# Nanobody design against an ArdC-like domain from Aliarcobacter butzleri

The target was an ArdC-like ssDNA-binding domain-containing protein from Aliarcobacter butzleri, possibly a single domain of it. The site was a largely hydrophobic helical surface with charged residues at one edge and an adjoining loop and strand. The binder was a 124-residue nanobody (VHH).

Target sequence: MKTNVERMYLESLENAMGQIKFPEAQAQINKVTGRSYRRLNQLILIAKQRELNSKCNQWVTKEQLEELGLKVKEKEFGTQLFSFKLKDIENSNLKEKVYSYYTVYNLEQLEKINTRKAS

Starting nanobody: QVQLQESGGGLVQTGGSLRLSCKASGRYPSLILMAWSRQAPGKQREFVASIMYVFDIAYYSGSVKGRFTVSRDNAKETVYLQMNDLKPEDSAVYYCAALVLLDARGRSPFHLYWGRGTQVTVSS

This is the structural model for those sequences.
């Protein structure tokens, strides 16, 4: 029950924030796709960038690390974002949001996978 | 963990004004936004206003837009709600909320903390 009230409140906040444009200079993007994050995910990443004291606004997913030949630096932690899909409710014209979570990293949290040790 | 303390509630006549404050304390690695909500007896808690930590961008529910102003004191981690032209339907317990980023080991990207609330009563 408490999780339902919190979920409804957070969804209301997310919808309200979806109408707010973020300054382009602070817009967070996925480096691989070039797409900007939206709504609450954008705010989460702006806050995380400030926490990292980073000037980089580019992020990659955990899955994209291998594509780029990158690994996470020691003692760095990713940032969890969320996405949702609208899923049809059986025997109804109604839809419901189904949430899932995924992890991203700022480029400054990453280093190249070395084939030679120590540099 | 975030601890929130509201203050500034009280009794006021219709048309009057009040200023609420909420101080955030404790350990919070990434505070994303602070918000105000309210709950009248027998009703669900409803959103009132929010301010994003990084931009001082404010958002208001339709019922308070133009009458209420949310603001933030960066130095003190304090958020304010200036309530003008108060009406009896504004009577409620007003809650401060803080949205804090969790690390990737959590099951959710954030957590919403609530204060204990402060009563606002608007008389005719």
């Amino acid at each position: 029950m408490k999780t339902n009230v919190e979920r409804m409140y957070l969804e209301s906040l997310e919808n309200a924030m979806g109408q707010i444009k973020f300054p382009e200079a602070q817009a967070q993007i996925n480096k691989v796709t070039g797409r900007s994050y939206r709504r609450l995910n954008q705010l989460i990443l702006i806050a995380k960038q400030r926490e990292l004291n980073s000037k980089c606004n580019q992020w990659v997913t955990k899955e994209q690390l291998e594509e780029l030949g990158l690994k996470v630096k020691e003692k760095e932690f990713g940032t969890q974002l969320f996405s949702f899909k609208l899923k049809d409710i059986e025997n109804s014209n109604l839809k419901e949001k189904v949430y899932s979570y995924y992890t991203v990293y700022n480029l400054e949290q990453l280093e190249k996978i070395n084939t030679r040790k120590a540099s | 963990q975030v601890q929130l303390q509201e203050s500034g509630g009280g009794l006021v006549q219709t048309g009057g004004s009040l200023r609420l404050s909420c101080k955030a304390s404790g350990r919070y690695p990434s505070l994303i936004l602070m918000a105000w909500s309210r709950q009248a007896p027998g009703k669900q808690r409803e959103f009132v206003a929010s301010i994003m930590y990084v931009f001082d961008i404010a958002y208001y529910s339709g019922s308070v837009k133009g009458r209420f102003t949310v603001s933030r004191d960066n130095a003190k981690e304090t958020v304010y709600l200036q309530m003008n032209d108060l009406k009896p339907e504004d009577s409620a317990v007003y809650y401060c909320a803080a949205l804090v980023l969790l690390d990737a080991r959590g099951r959710s990207p954030f957590h919403l903390y609530w204060g204990r609330g402060t009563q606002v009563t608007v008389s005719s």

Nothing was measured in the lab: the structures were computed, and every outcome was a prediction. Each design made replacements in the incumbent, the best nanobody so far, and was compared with it. Numbering runs sequentially along each chain and follows no antibody scheme.

## Y59N

Tyr59 in CDR2 rested against target Ala16. Replacing it with asparagine was predicted to be neutral, and the starting nanobody remained the incumbent. Asn59 touched target Met17, while binder Met52 lost that contact and binder Ser108 lost its backbone hydrogen bond to target Gln80. The aromatic ring appeared dispensable.

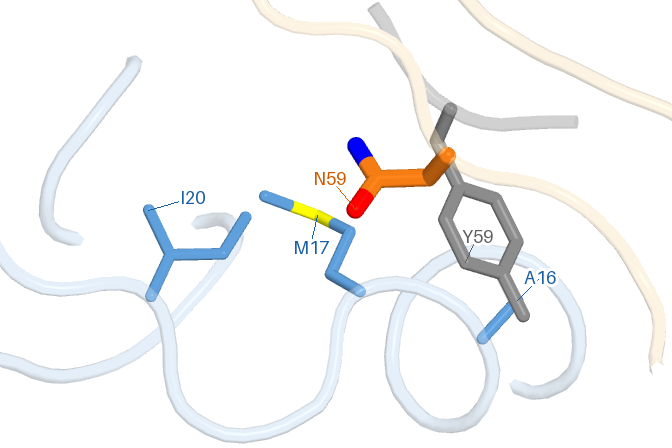
Y59N beside target Ala16, Met17 and Ile20, with the old side chain in gray, the new one in orange and target residues in blue. Here and below, any dashes link polar atoms that lie close in one sampled model; the text counts only contacts that most of the models share.

## L112M

Leu112 in CDR3 packed against target Tyr9. Methionine was predicted to be harmless but no improvement, and was not kept. Its placement could not be modelled reliably, so it was unclear whether this similarly hydrophobic side chain preserved the contact.

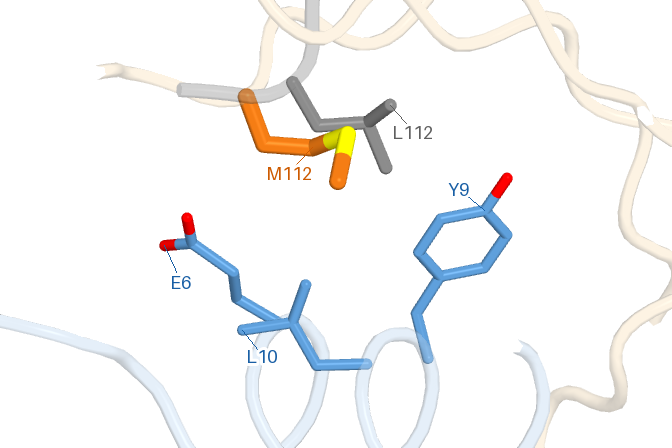
L112M near target Glu6, Tyr9 and Leu10.

## I32N

In CDR1, Ile32 lay against target Leu43 and Ile44. Asparagine here was predicted to destabilize the complex and was dropped. The variant gave no trustworthy pose, but a polar amide would plausibly be a poor partner for two aliphatic side chains that offer it no hydrogen bonds.

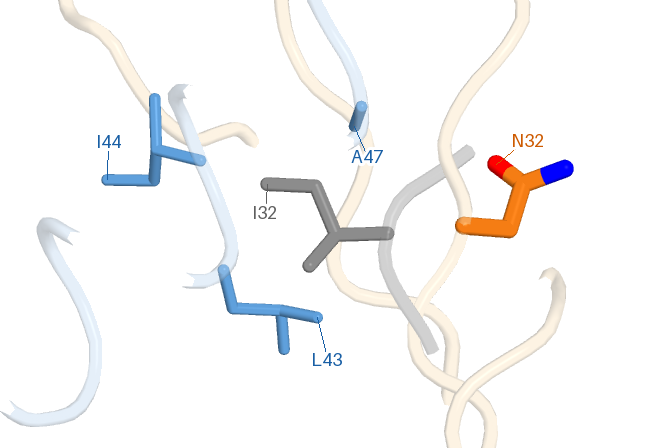
I32N laid onto the earlier design's pose, with target Leu43, Ile44 and Ala47.

## S30N

Ser30, also in CDR1, made a hydrogen bond to target Glu51. The change to asparagine was a predicted loss, leaving the incumbent in place. The position of Asn30 was uncertain. Its longer amide may have fitted less well than a compact hydroxyl, though no contacts were available to confirm this.

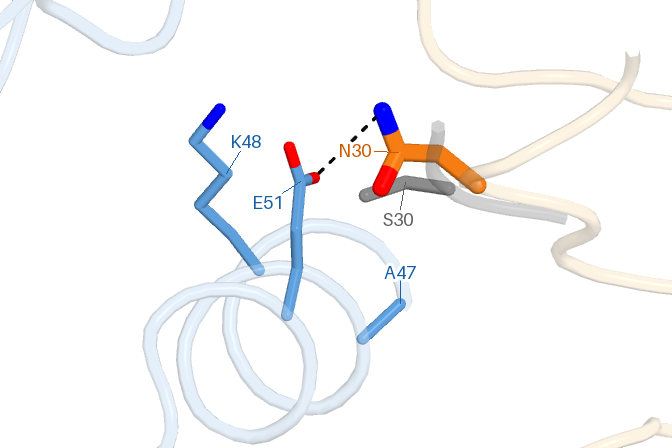
S30N near target Ala47, Lys48 and Glu51.

## G106S

Gly106 in CDR3 hydrogen-bonded through its backbone to target Gln80. Serine made no appreciable difference to the prediction and was not adopted. The bond persisted, as a main-chain interaction can when the side chain changes, although binder Ser108 lost its own backbone bond to the same glutamine.

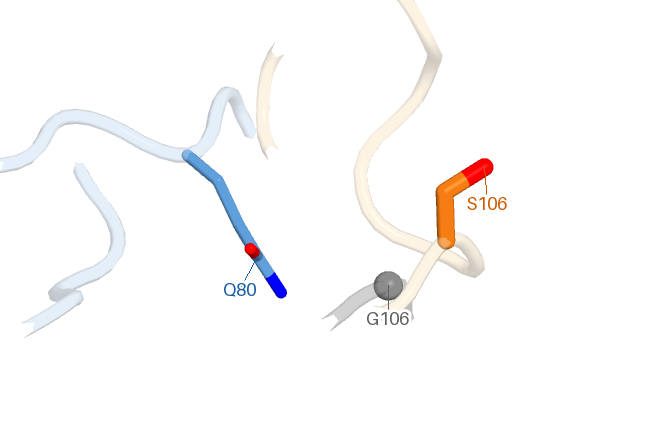
G106S beside target Gln80.

## S30T/F110P

These replacements were made together. Ser30 had its hydrogen bond to target Glu51, and Phe110 in CDR3 packed among target Leu10, Leu40, Ile44 and Phe82. The pair was predicted to be beneficial and became the incumbent.

Thr30 only grazed target Ala47 and Glu51, while Pro110 retained just the contacts with target Ile44 and Phe82. A backbone hydrogen bond to target Gln80 now came from binder Arg107 instead of Ser108. The reduced packing did not explain the gain. Proline may have restrained CDR3 in a useful shape, but neither replacement was tested alone, so neither could be credited.

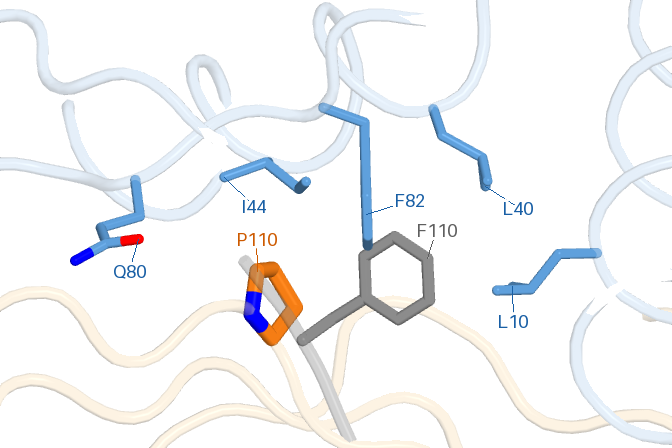
F110P, from the S30T/F110P design, with target Leu10, Leu40, Ile44, Gln80 and Phe82.

## D103E

Asp103 in CDR3 had no persistent contact with the target. Lengthening it to glutamate was predicted to be neutral, and the aspartate stayed. Glu103 just reached target Glu51, and binder Arg107 picked up packing against target Phe77. The replacement preserved the negative charge and found no complementary partner, which probably left little to gain.

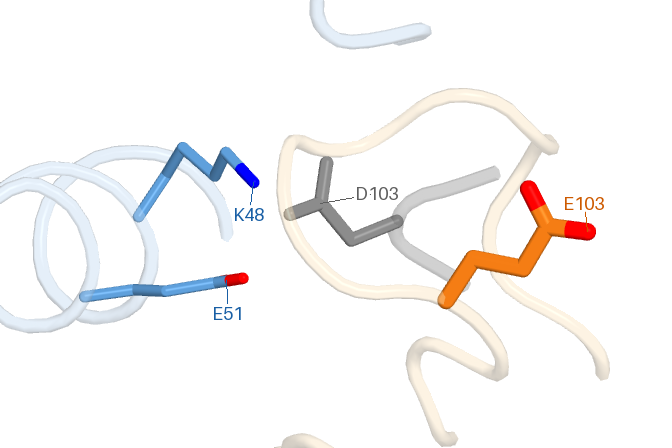
D103E near target Lys48 and Glu51.

## P109V

In the incumbent, Pro109 of CDR3 packed against target Tyr101. With valine there, the nanobody was predicted to bind much more tightly, and this design took over as incumbent.

Val109 lay against target Gln80, and the surrounding contacts shifted. Binder Ser108 gained a hydrogen bond to target Lys48, binder Leu99 reached target Leu40, and binder Asp103 met target Phe77. Binder Arg105 left that phenylalanine, and binder Arg107 gave up its backbone bond to target Gln80. Valine favors an extended backbone and has the amide hydrogen that proline lacks, so it may have let CDR3 settle along the target strand.

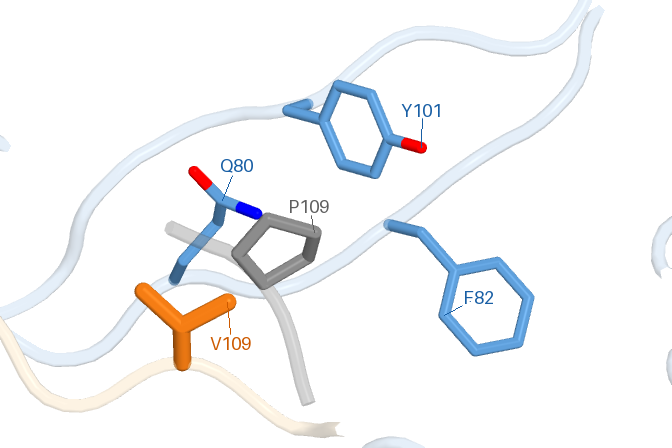
P109V with target Gln80, Phe82 and Tyr101.

## S108D

Ser108 now packed against and hydrogen-bonded to target Lys48, while its backbone paired with those of target Gly78 and Gln80. Aspartate was predicted to be harmful and was not carried forward.

Asp108 kept the backbone pairing and formed a salt bridge with target Lys48, but also sat close to target Glu51. Repulsion from that glutamate, perhaps with the cost of stripping water from a carboxylate, likely outweighed the salt bridge, even though binder Asp103 was no longer near the same glutamate.

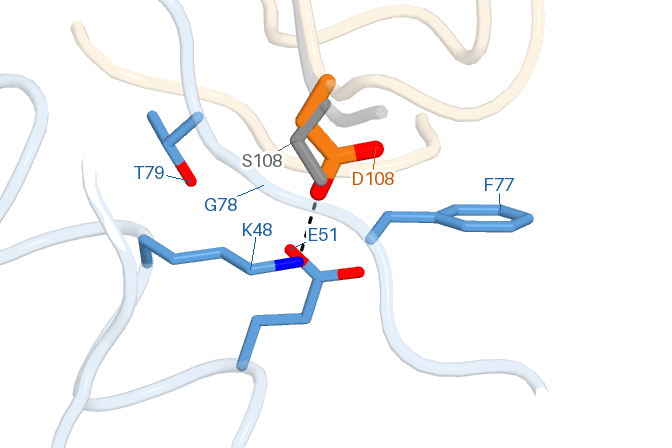
S108D with target Lys48, Glu51, Phe77, Gly78 and Thr79.

## V100A

Val100 in CDR3 made no consistent contact with the target. Trimming it to alanine left the predicted binding about the same, and the incumbent stood. Ala100 also stayed clear of the target, suggesting that this side chain contributed little to the interface.

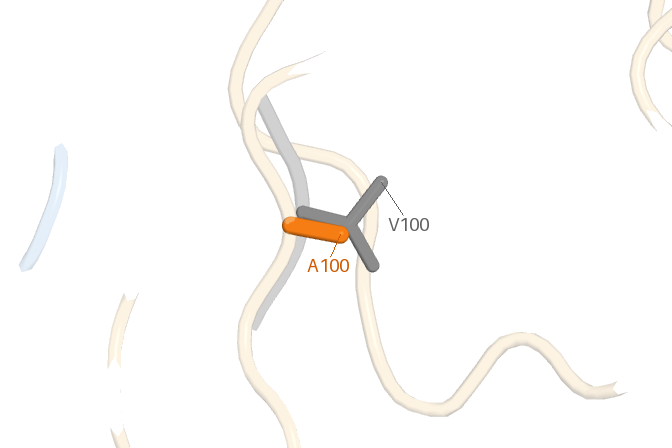
V100A, with no target residue close enough to be drawn.

## G106Q

By this stage, Gly106 only brushed target Glu76, Phe77 and Gly78. Glutamine brought neither a predicted gain nor a loss and was not retained. Gln106 packed against target Phe77, and binder Pro110 gained a backbone hydrogen bond to target Lys2. Binder Val54, however, lost its packing on target Ala47 and its backbone bond to target Arg50. These changes may have offset one another.

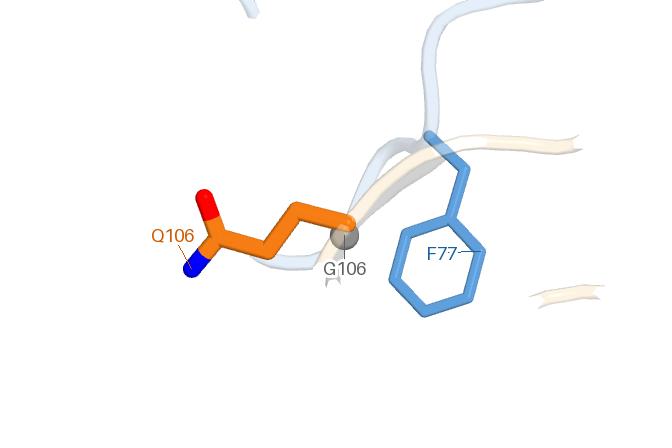
G106Q beside target Phe77.

## R107L

Arg107 in CDR3 made only glancing contact with target Phe77, Gly78 and Gln80. Leucine was predicted to stabilize the complex, and the design became the incumbent.

Leu107 packed against target Gly78, Thr79, Gln80 and Thr103. Elsewhere, binder Met52 reached target Phe22, while binder Val54 lost its packing on target Ala47 and its backbone bond to target Arg50. A compact hydrophobic side chain probably covered this uncharged strand surface better than a long, flexible, charged one.

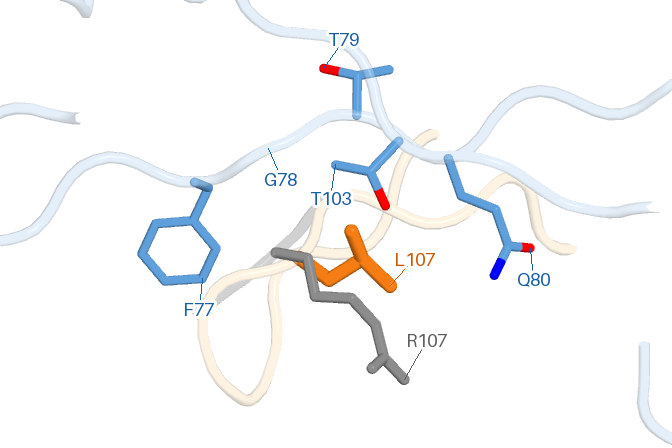
R107L with target Phe77, Gly78, Thr79, Gln80 and Thr103.

## S108D alongside Leu107

In the new incumbent, Ser108 still engaged target Lys48 and paired with the backbone of target Gly78 and Gln80. The aspartate variant was again predicted to bind more weakly and was set aside.

Asp108 kept the pairing, formed the salt bridge to target Lys48 and added packing against target Phe77, but once more lay near target Glu51. Binder Asp103 was no longer close to that glutamate, and binder Gly106 lost a backbone hydrogen bond to target Gly78. The repeat strengthened the inference that a negative charge suited this spot poorly.

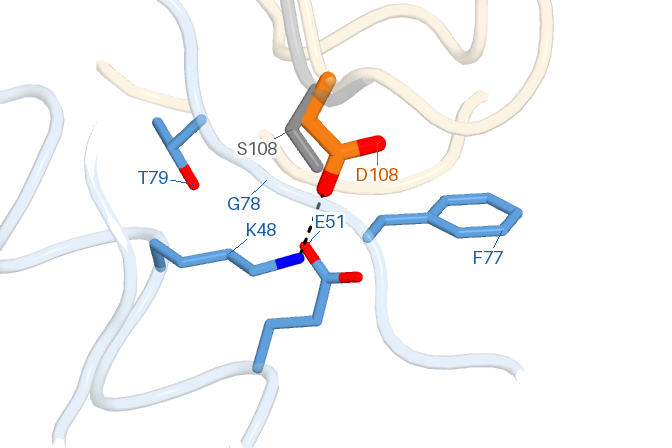
S108D in the Leu107 background, with target Lys48, Glu51, Phe77, Gly78 and Thr79.

## L33I

Leu33 in CDR1 packed against target Leu13. Its isomer isoleucine was predicted to be neutral and was not taken up. Ile33 contacted target Leu43 instead, as did binder Phe55. Binder Val54 recovered its contact with target Ala47 and its backbone bond to target Arg50, while binder Met52 left target Phe22. One hydrophobic arrangement seemed to have been exchanged for a comparable one.

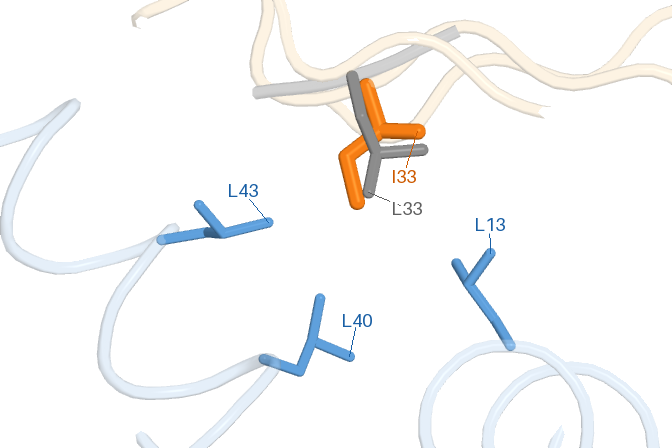
L33I among target Leu13, Leu40 and Leu43.

## I57L

Ile57 in CDR2 had touched target Ile20 at the start but had no stable target contact in the incumbent. Leucine was predicted to be harmless, with no advantage to displace the incumbent. Leu57 likewise found no lasting partner, although binder Tyr59 regained contact with target Ala16. Side-chain branching apparently mattered little at this peripheral position.

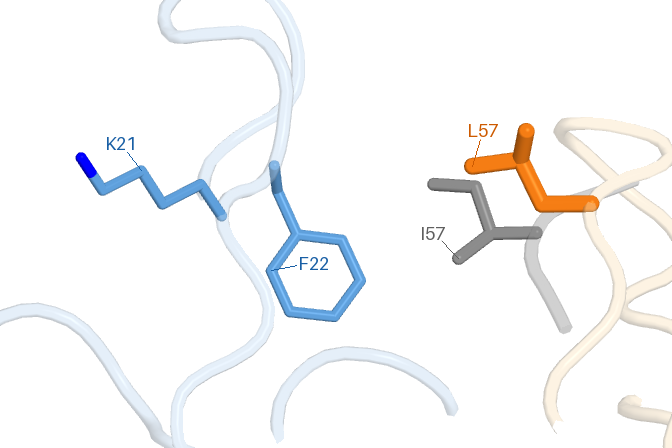
I57L near target Lys21 and Phe22.

## M52A

Met52 in CDR2 packed against target Phe22 and Leu43. The prediction was essentially unchanged with alanine, and methionine was retained. Ala52 still touched target Leu43 but no longer reached the phenylalanine. That contact had come and gone in earlier designs and probably contributed little.

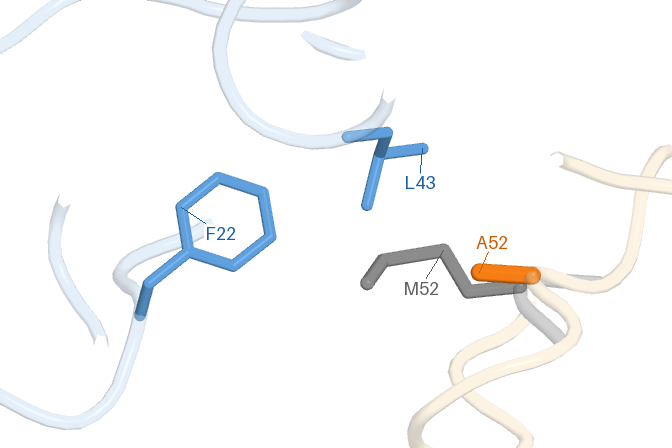
M52A with target Phe22 and Leu43.

## L33I/S108D

This design combined replacements at Leu33, which packed on target Leu13, and Ser108, which bonded to target Lys48 and the backbone of target Gly78 and Gln80. The result was a large predicted loss, and the incumbent was kept.

Ile33 touched target Leu13 and Leu43. Asp108 preserved the backbone pairing and again combined a salt bridge to target Lys48 with proximity to target Glu51. Binder Val54 and Phe55 gained the same contacts as with L33I alone, binder Thr30 lost its packing on target Ala47, and binder Asp103 was no longer near target Glu51. Given the single replacements, Asp108 was the likelier cause, but the contacts did not explain why the pair fared so much worse.

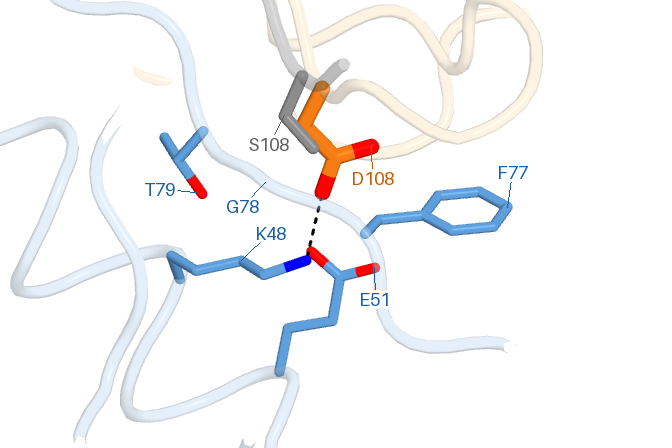
S108D, from the L33I/S108D design, with target Lys48, Glu51, Phe77, Gly78 and Thr79.

## Final design: S30T/R107L/P109V/F110P

The best design overall was the one reached with R107L. It had a confidently modelled interface and represented a large predicted gain over the starting nanobody.

Final sequence: QVQLQESGGGLVQTGGSLRLSCKASGRYPTLILMAWSRQAPGKQREFVASIMYVFDIAYYSGSVKGRFTVSRDNAKETVYLQMNDLKPEDSAVYYCAALVLLDARGLSVPHLYWGRGTQVTVSS

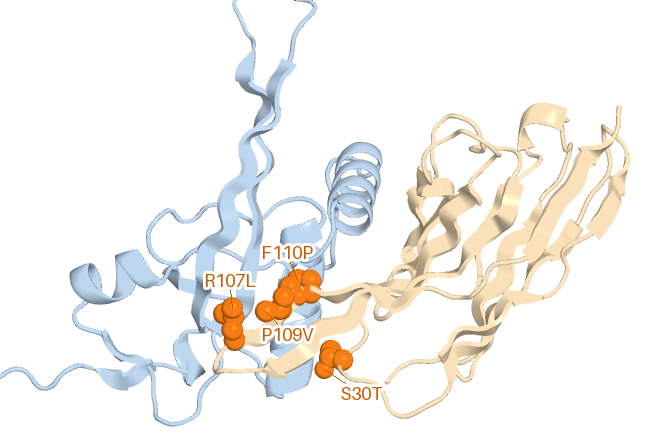
The whole final complex, with the target in pale blue, the binder in pale orange and the side chains that differ from the start as orange spheres.

## What the target wants from a binder

The predictions favored a CDR3 lying along the target strand, with backbone hydrogen bonds from binder Gly106 and Ser108 to target Gly78 and from Ser108 to target Gln80. In the binder, they favored hydrophobic leucine at 107, small neutral serine at 108 to bond with target Lys48, and valine over proline at 109. Pro110, packing on target Ile44 and Gln80, was supported only jointly with Thr30, whose hydroxyl bonded to target Glu51 in the final model.

On the helices, the favored designs kept hydrophobic cover. Binder Ile32 lay on target Leu43 and Ile44, binder Leu33 on target Leu13, and binder Val54 and Phe55 on target Ile46. Binder Phe47, Leu112 and Trp114 gathered around target Tyr9. Several of these positions were never varied, so their importance was inferred from contacts alone. Binder positions 33, 52, 57, 59, 100, 103 and 106 tolerated the replacements tried, as did 112 with less certainty.

The predictions argued against asparagine at binder positions 30 and 32, and most consistently against aspartate at 108, where a salt bridge to target Lys48 came with a like charge next to target Glu51.